Q: The target is the TRASH transcription regulator C-terminal archaeal domain-containing protein from Planctomycetota.

Target sequence: MPPQAVAQQQTMTHQPAVASSGGVINHKLCPVMGEPLGSMGDPVPVTVGGETLFVCCRGCVKKVKADPAKYFAIARNE

Starting nanobody, numbered sequentially: QVQLQESGGGLVQAGGSLRLSCAASGTTSSVYYWGWYRQAPGKQREWVAGINYSGRPYYADFVKGRFTISRDNAKNTVFLQMNSLKPEDTAVYYCNRRDVDEDIDYAPWGKGTQVTVSS

Predicted structure:
Amino acid sequence: MPPQAVAQQQTMTHQPAVASSGGVINHKLCPVMGEPLGSMGDPVPVTVGGETLFVCCRGCVKKVKADPAKYFAIARNE
Amino acid sequence: QVQLQESGGGLVQAGGSLRLSCAASGTTSSVYYWGWYRQAPGKQREWVAGINYSGRPYYADFVKGRFTISRDNAKNTVFLQMNSLKPEDTAVYYCNRRDVDEDIDYAPWGKGTQVTVSS
Repeated sequence: MPPQAVAQQQTMTHQPAVASSGGVINHKLCPVMGEPLGSMGDPVPVTVGGETLFVCCRGCVKKVKADPAKYFAIARNE
Repeated sequence: QVQLQESGGGLVQAGGSLRLSCAASGTTSSVYYWGWYRQAPGKQREWVAGINYSGRPYYADFVKGRFTISRDNAKNTVFLQMNSLKPEDTAVYYCNRRDVDEDIDYAPWGKGTQVTVSS
């Protein structure tokens, strides 16, 4: 039987499918309007409760802040 | 206040073409973005195509080169040329017009125009 090589001290890299770091959600479409981020200029970040999503324009910020649970769910499930 | 009126829908056989129009009235500022959206029965409204202030078009992946968005800024009108139509394109089609800083809740939707594609 070959001896098992014991790989000591591996740092686990966590690679969640929808998150990158610091509560910033990785998504390509505006969760309010559905068009691609960047189609109306630089995407606009919206942070609620330590999480951040992006919208296509400033006109969508208020809608996210009025119902964050809805839009953060849409952004996570893209 | 801005009012949007969609037109050009109808019944067409698969493989056919339709040209949708959407005219805006009552606007006082330059348009930043036009979008076409659609909603099939029992589904949520989905984005189809858009054209920004520079004239650059954007399309949803399912379009796959079949649709072309265009605009006439002098007439405050956006168009969607739809070719090679499929039954899954059946939906009510809506346009939306936005200025850069406009609150999305103040951008009303029209009644839409029905597109029905028979197999």

A: Every structure and binding effect described here is predicted by computation, not measured.

Q: The first mutant changes the binder's CDR3: D to N at position 99, V to I at 100 and D to Y at 101. D99 has no stable contact, V100 grazes target C57, R58 and G59, and D101 forms a salt bridge with target R58. What happens?

A: Predicted binding is essentially unchanged, so the starting sequence remains the working design. N99 brushes target M40, I100 packs against M40 and C57 and bonds backbone to backbone with R58, and Y101 rests on R58. These gains may just offset the lost salt bridge.

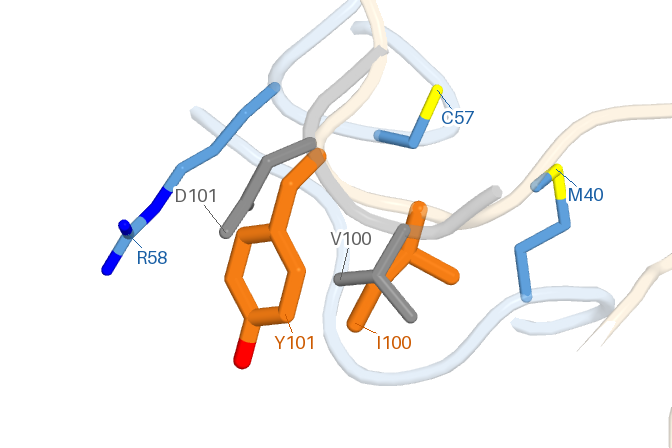
V to I at 100 and D to Y at 101 near target M40, C57 and R58, with old side chains gray, new ones orange and target residues blue. Only one of the repeated predictions is pictured each time, with dashes for its possible hydrogen bonds; the description keeps to bonds found in a majority of the models.

Q: Suppose V to I at 100 and D to Y at 101 come instead with A to V at 107, a CDR3 residue with no lasting contact?

A: This mutant is predicted to bind better and becomes the working design. Y101 lies against target R58, I100 grazes C57, and binder I104 gains contact with V32. V107 makes no stable contact, so the interface doesn't clearly explain the difference from the first mutant.

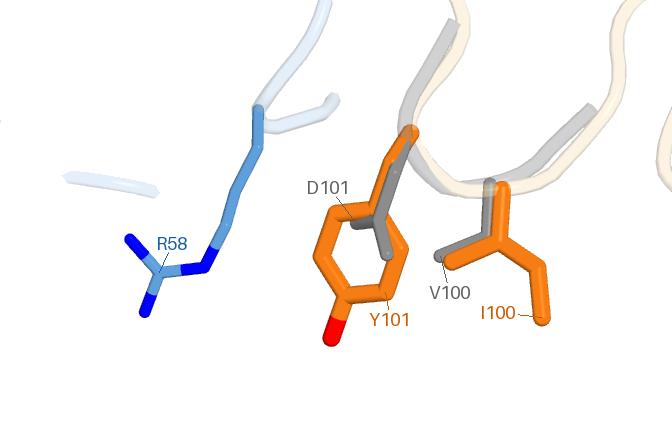
V to I at 100 and D to Y at 101, with target R58.

Q: What about Y to Q at position 101, replacing the ring that lies on target R58?

A: The predicted effect is negative, so Y101 stays. Glutamine finds no steady partner, and binder I104 loses target V32. A flat aromatic ring probably suits the arginine better than a flexible amide does.

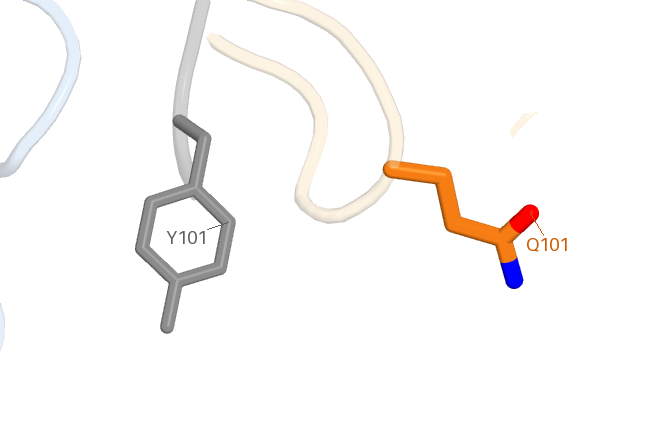
Y to Q at 101, with the old binder overlaid on the new pose and no target residue close enough to draw.

Q: Next come R to Y at position 98 and D to P at 105, both in CDR3. R98 packs against target M33 and M40 and forms a salt bridge with E35, while D105 pairs with target K63.

A: The mutant is predicted to bind far worse and is dropped. It has no reliable pose. Losing both charge pairs is a plausible cause, and proline may also distort the loop.

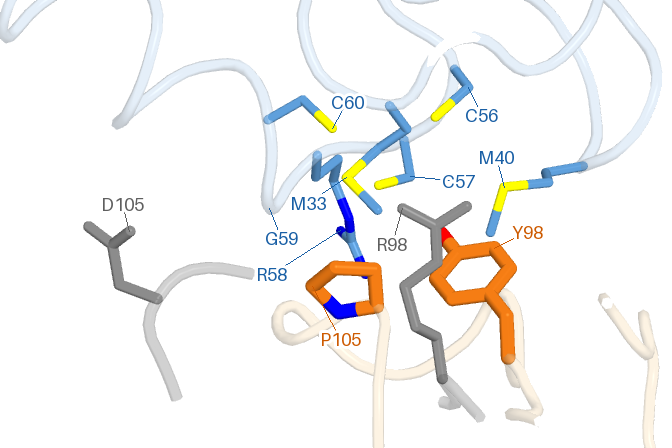
R to Y at 98 and D to P at 105, with target M33, M40 and C56 through C60.

Q: And Y to P at position 58 in CDR2, with R to G at 98 and Y to F at 101? Binder Y58 lies on target P36 and S39, R98 on M33, E35 and M40, and Y101 on R58.

A: The predicted effect is strongly negative, and the working design stands. The binder cannot be placed with confidence. Phenylalanine keeps a ring, so the two more drastic substitutions are likelier causes, though neither is isolated.

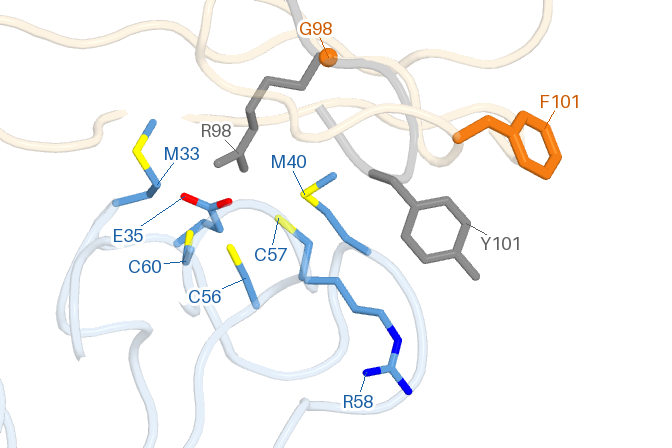
R to G at 98 and Y to F at 101, overlaid on the earlier pose near target M33, E35, M40 and R58.

Q: How about Y to W at position 58, over target P36 and S39, with D to N at 99, which now brushes target M40?

A: Predicted binding improves, and both substitutions enter the working design. W58 packs against target S39, N99 still brushes M40, and binder I100 settles onto C57. Binder Y33 loses packing with target E35, as does I104 with V32 and G59. The broader ring may cover the target loop better, but the credit can't be divided.

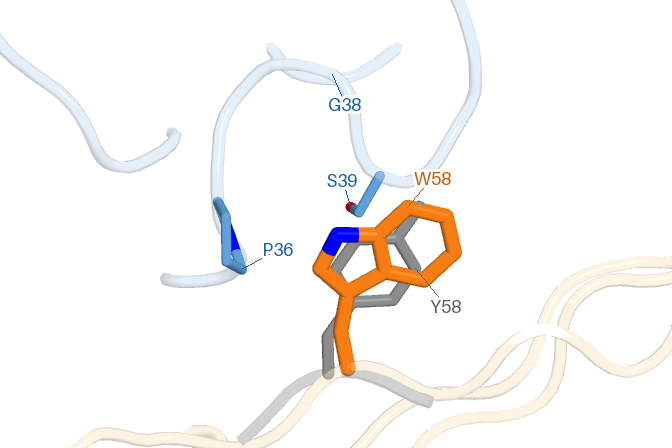
Y to W at 58, with target P36, G38 and S39.

Q: What if Y to Q at position 101 comes with D to N at 103? Y101 rests on target R58, and D103 lightly touches G59 and K62.

A: The pair is predicted to bind much worse and is set aside. Q101 only skims target R58, while N103 keeps the same faint contacts. Losing the ring probably hurts again, and removing a negative charge near target K62 may add to the cost.

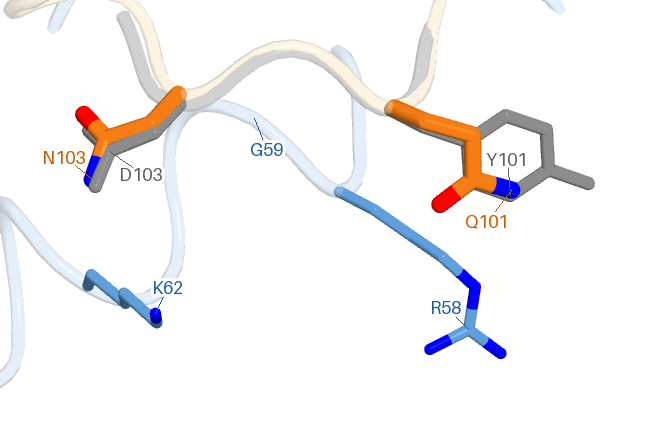
Y to Q at 101 and D to N at 103, with target R58, G59 and K62.

Q: Now take R to E at position 98, D to S at 103 and I to M at 104. R98 pairs with target E35, D103 grazes G59 and K62, and I104 packs against M33 and K63 while its backbone bonds to G59.

A: Predicted binding falls sharply, so none is kept. No dependable pose emerges. Glutamate would face target E35 with a like charge, though the other substitutions may contribute.

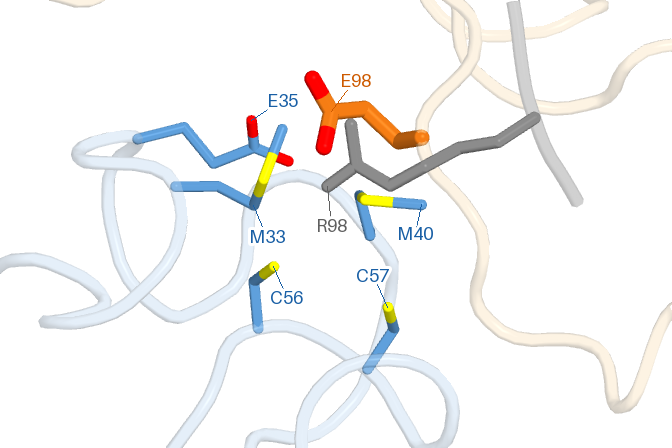
R to E at 98, overlaid on the earlier pose near target M33, E35 and M40.

Q: What about I to V at position 100, I to L at 104 and D to E at 105? I100 packs against target M40 and C57, with backbone bonds to R58 and G59. I104 touches M33, G59 and K63, and D105 pairs with K63.

A: Despite the similar chemistry, the predicted effect is strongly negative, and all three are dropped. V100 loses target C57 and the G59 bond. L104 packs against M33, G59 and C60 without its backbone bond, and E105 has no stable partner. Exact length and branching seem to matter here.

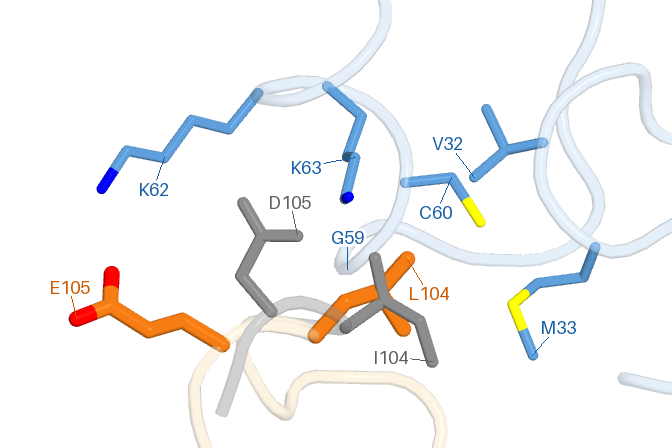
I to L at 104 and D to E at 105, with the old binder overlaid on the new pose near target M33, G59, C60 and K63.

Q: And D to W alone at position 103, which just reaches target G59 and K62?

A: It is predicted to bind far worse, so D103 stays. Tryptophan packs against target R58 and V61, but that apparently can't replace a small acidic residue beside a positively charged helix.

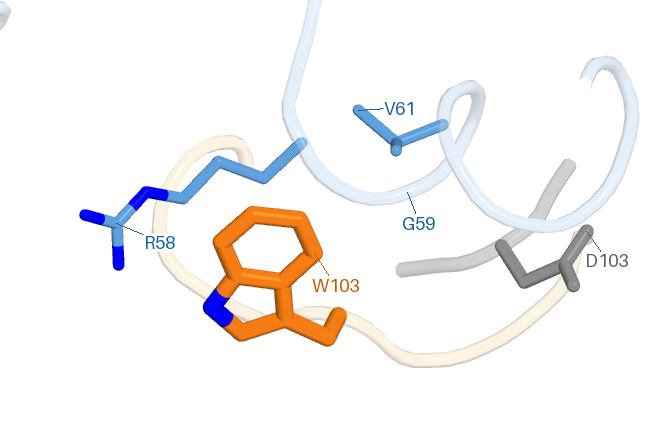
D to W at 103, with the old binder overlaid on the new pose near target R58, G59 and V61.

Q: Consider W to Y at position 58, I to P at 100 and I to Y at 104. W58 packs against target S39, I100 against M40 and C57, and I104 against M33 and K63.

A: The working design holds, as the predicted effect is large and negative. Y58 keeps target S39, and Y104 adds V32. P100 retains backbone bonds to R58 and G59 but loses its packing, one possible cause among the three changes.

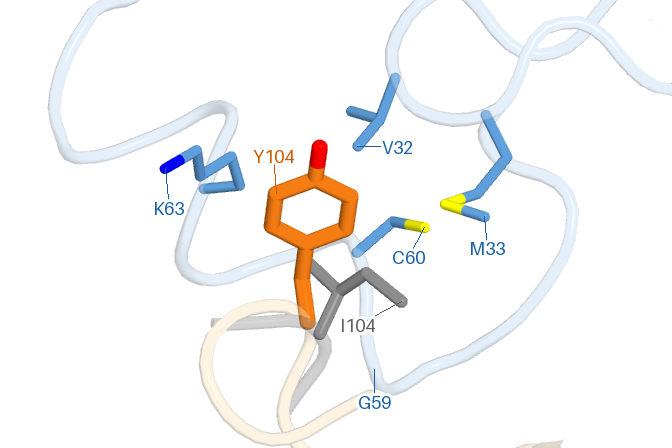
I to Y at 104, with target V32, M33, G59 and K63.

Q: What follows from W to Q at position 58, Y to L at 101 and E to T at 102? The rings lie on target S39 and R58 respectively, and E102 grazes G59.

A: This mutant is predicted to bind much worse and is discarded. Its placement is uncertain, perhaps because two aromatic contacts disappear together.

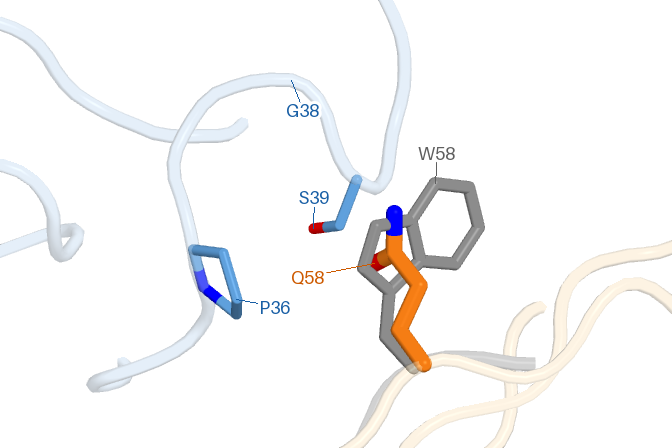
W to Q at 58, with target P36, G38 and S39.

Q: In CDR1, binder Y33 packs against target M40. What does Y to R at position 33 do?

A: Predicted binding weakens, so tyrosine stays. R33 keeps target M40 and hydrogen-bonds to the backbone of S39. The new bond seemingly doesn't make up for losing a rigid ring against methionine.

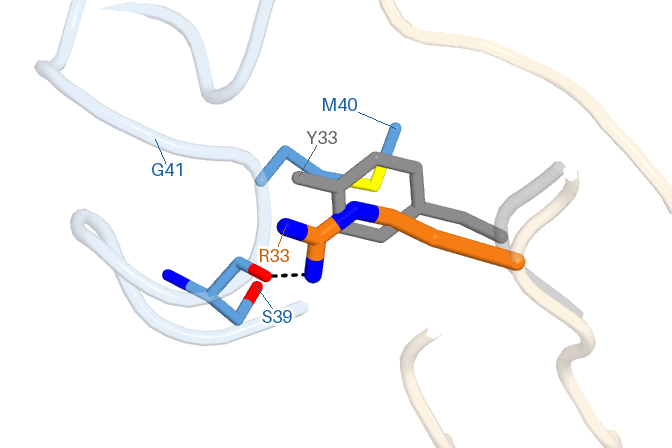
Y to R at 33, with target S39, M40 and G41.

Q: And I to Q at position 100? Isoleucine packs against target M40 and C57, with backbone bonds to R58 and G59.

A: The predicted effect is positive, and Q100 joins the working design. It hydrogen-bonds to the backbone of target M40 and keeps the R58 bond. Binder Y32 gains target M40, and binder Y33 gains E35 and S39. The amide probably anchors this target loop against CDR1.

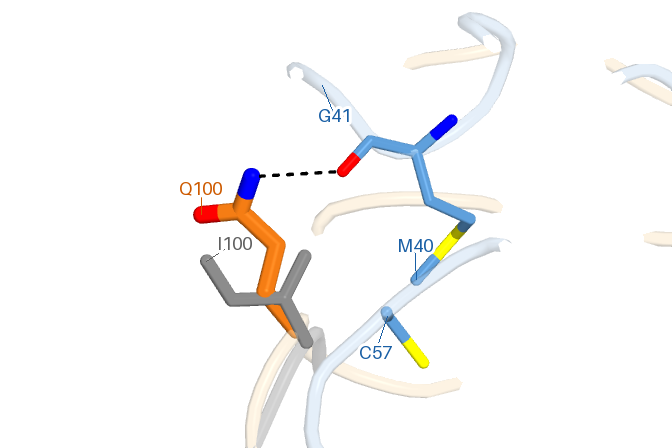
I to Q at 100, with target M40, G41 and C57.

Q: In CDR2, what about N to V at position 52 with W to L at 58? N52 brushes target S39, and W58 now covers P36 and S39.

A: The mutant is predicted to bind far worse and is not kept. Both new residues pack against target S39, but L58 misses P36. Binder Y32 and Q100 lose their hold on target M40, suggesting that the fit shifts beyond CDR2.

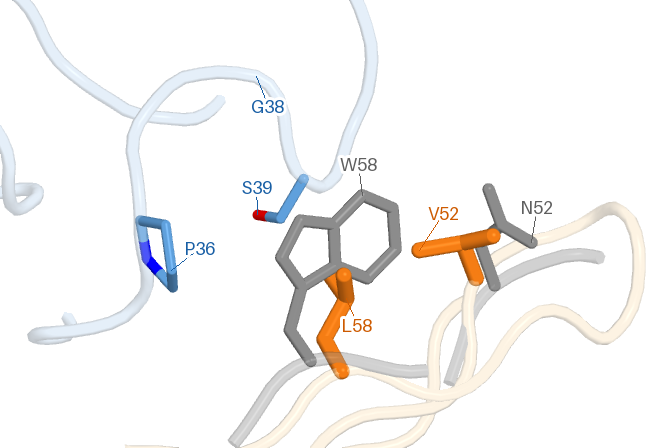
N to V at 52 and W to L at 58, with target P36, G38 and S39.

Q: How does I to Y at position 104 fare alone? Isoleucine sits against target M33 and K63 and bonds to the G59 backbone.

A: Its predicted effect is strongly negative, so I104 remains. Tyrosine keeps those contacts and adds target V32, yet binder Y32 and Q100 lose their M40 contacts. The larger ring may nudge the binder out of position.

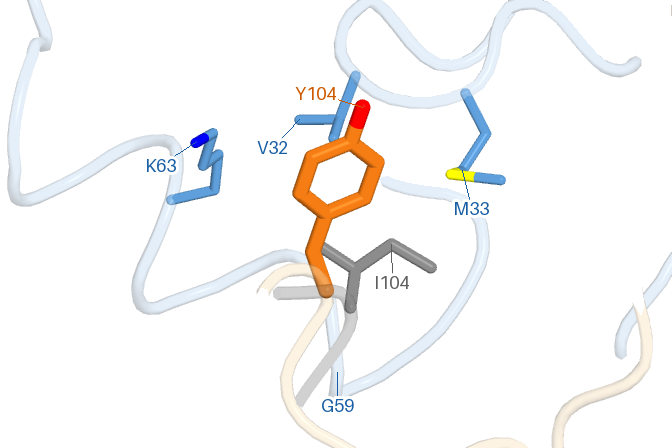
I to Y at 104, with target V32, M33, G59 and K63.

Q: And N to T at position 52, which skims target S39, with D to Y at 105, which pairs with target K63?

A: Predicted binding is much worse, and neither is adopted. T52 still skims target S39, Y105 has no steady contact, and binder Y32 and Q100 again lose M40. The missing salt bridge is a likely contributor.

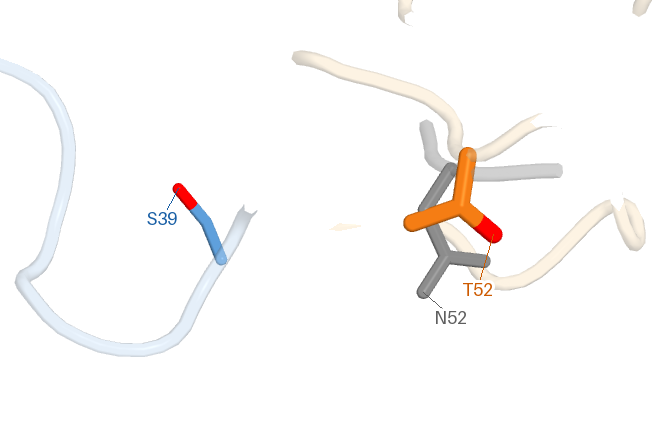
N to T at 52, with target S39.

Q: What about Q to P at position 100 with I to Y at 104? Q100 bonds to the backbones of target M40 and R58, and I104 touches M33, G59 and K63.

A: The predicted loss is large, so the working design is unchanged. P100 packs against target M40 without either bond, and Y104 touches only G59. Binder D103 gains a salt bridge with target R58, while D105 loses K63. Y104 is costly alone, so proline's share is unclear.

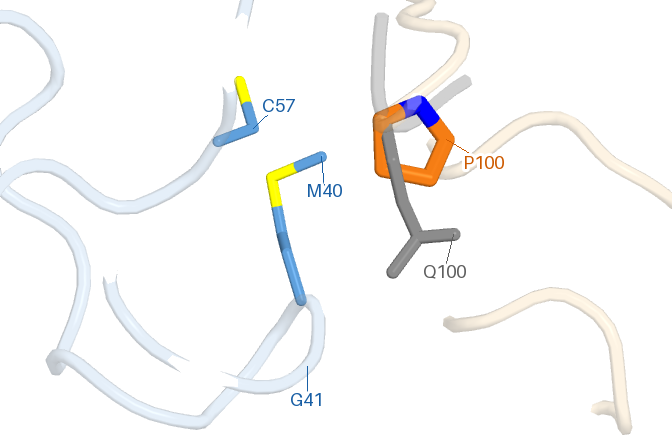
Q to P at 100, with target M40, G41 and C57.

Q: Take Y to T at position 32, Y to Q at 33 and N to R at 52. Binder Y32 lies on target M40, Y33 on E35, S39 and M40, and N52 grazes S39.

A: The mutant is predicted to bind worse and is left behind. T32 loses contact, Q33 keeps only target M40, and Q100 loses its M40 bond. R52 bonds to the S39 backbone, probably too little to replace two rings.

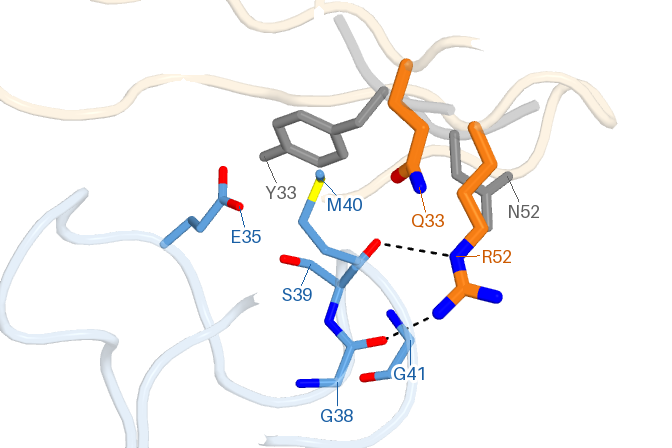
Y to Q at 33 and N to R at 52, with target E35, S39 and M40.

Q: Which design is best overall?

A: The one with Y to W at 58, D to N at 99, V to Q at 100, D to Y at 101 and A to V at 107. It has a confidently modelled interface and is predicted to bind far better than the start.

Final sequence: QVQLQESGGGLVQAGGSLRLSCAASGTTSSVYYWGWYRQAPGKQREWVAGINYSGRPWYADFVKGRFTISRDNAKNTVFLQMNSLKPEDTAVYYCNRRNQYEDIDYVPWGKGTQVTVSS

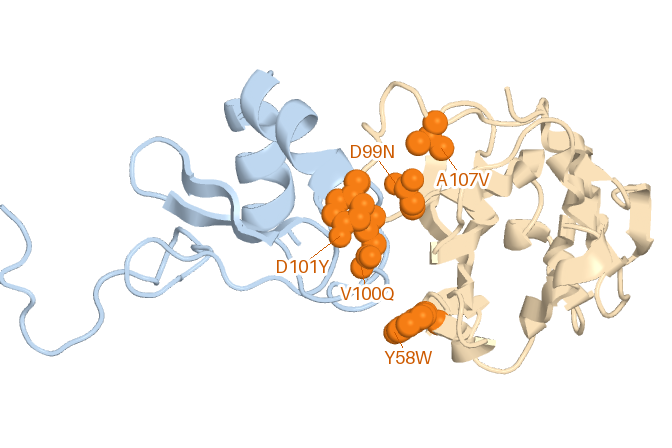
The final complex, target pale blue and binder pale orange, with side chains that differ from the start as orange spheres.

Q: What does this target want from a binder?

A: The predictions favor aromatic residues along the target loop from M33 to M40: CDR residues Y32, Y33 and W58, and framework residues Y37, W47 and W109, although those three are never varied. In CDR3 they favor R98 against target E35 and both methionines, an amide at 100 reaching the M40 backbone, and a ring at 101 on R58. Isoleucine fits at 104 between target M33 and K63, with aspartates at 103 and 105 near K62 and K63.

They argue against bulky rings at 103 or 104 and against giving up the tyrosines at 33 and 101. Replacing R98 or D105, or adding proline to CDR3, also looks costly, though only combined substitutions support that.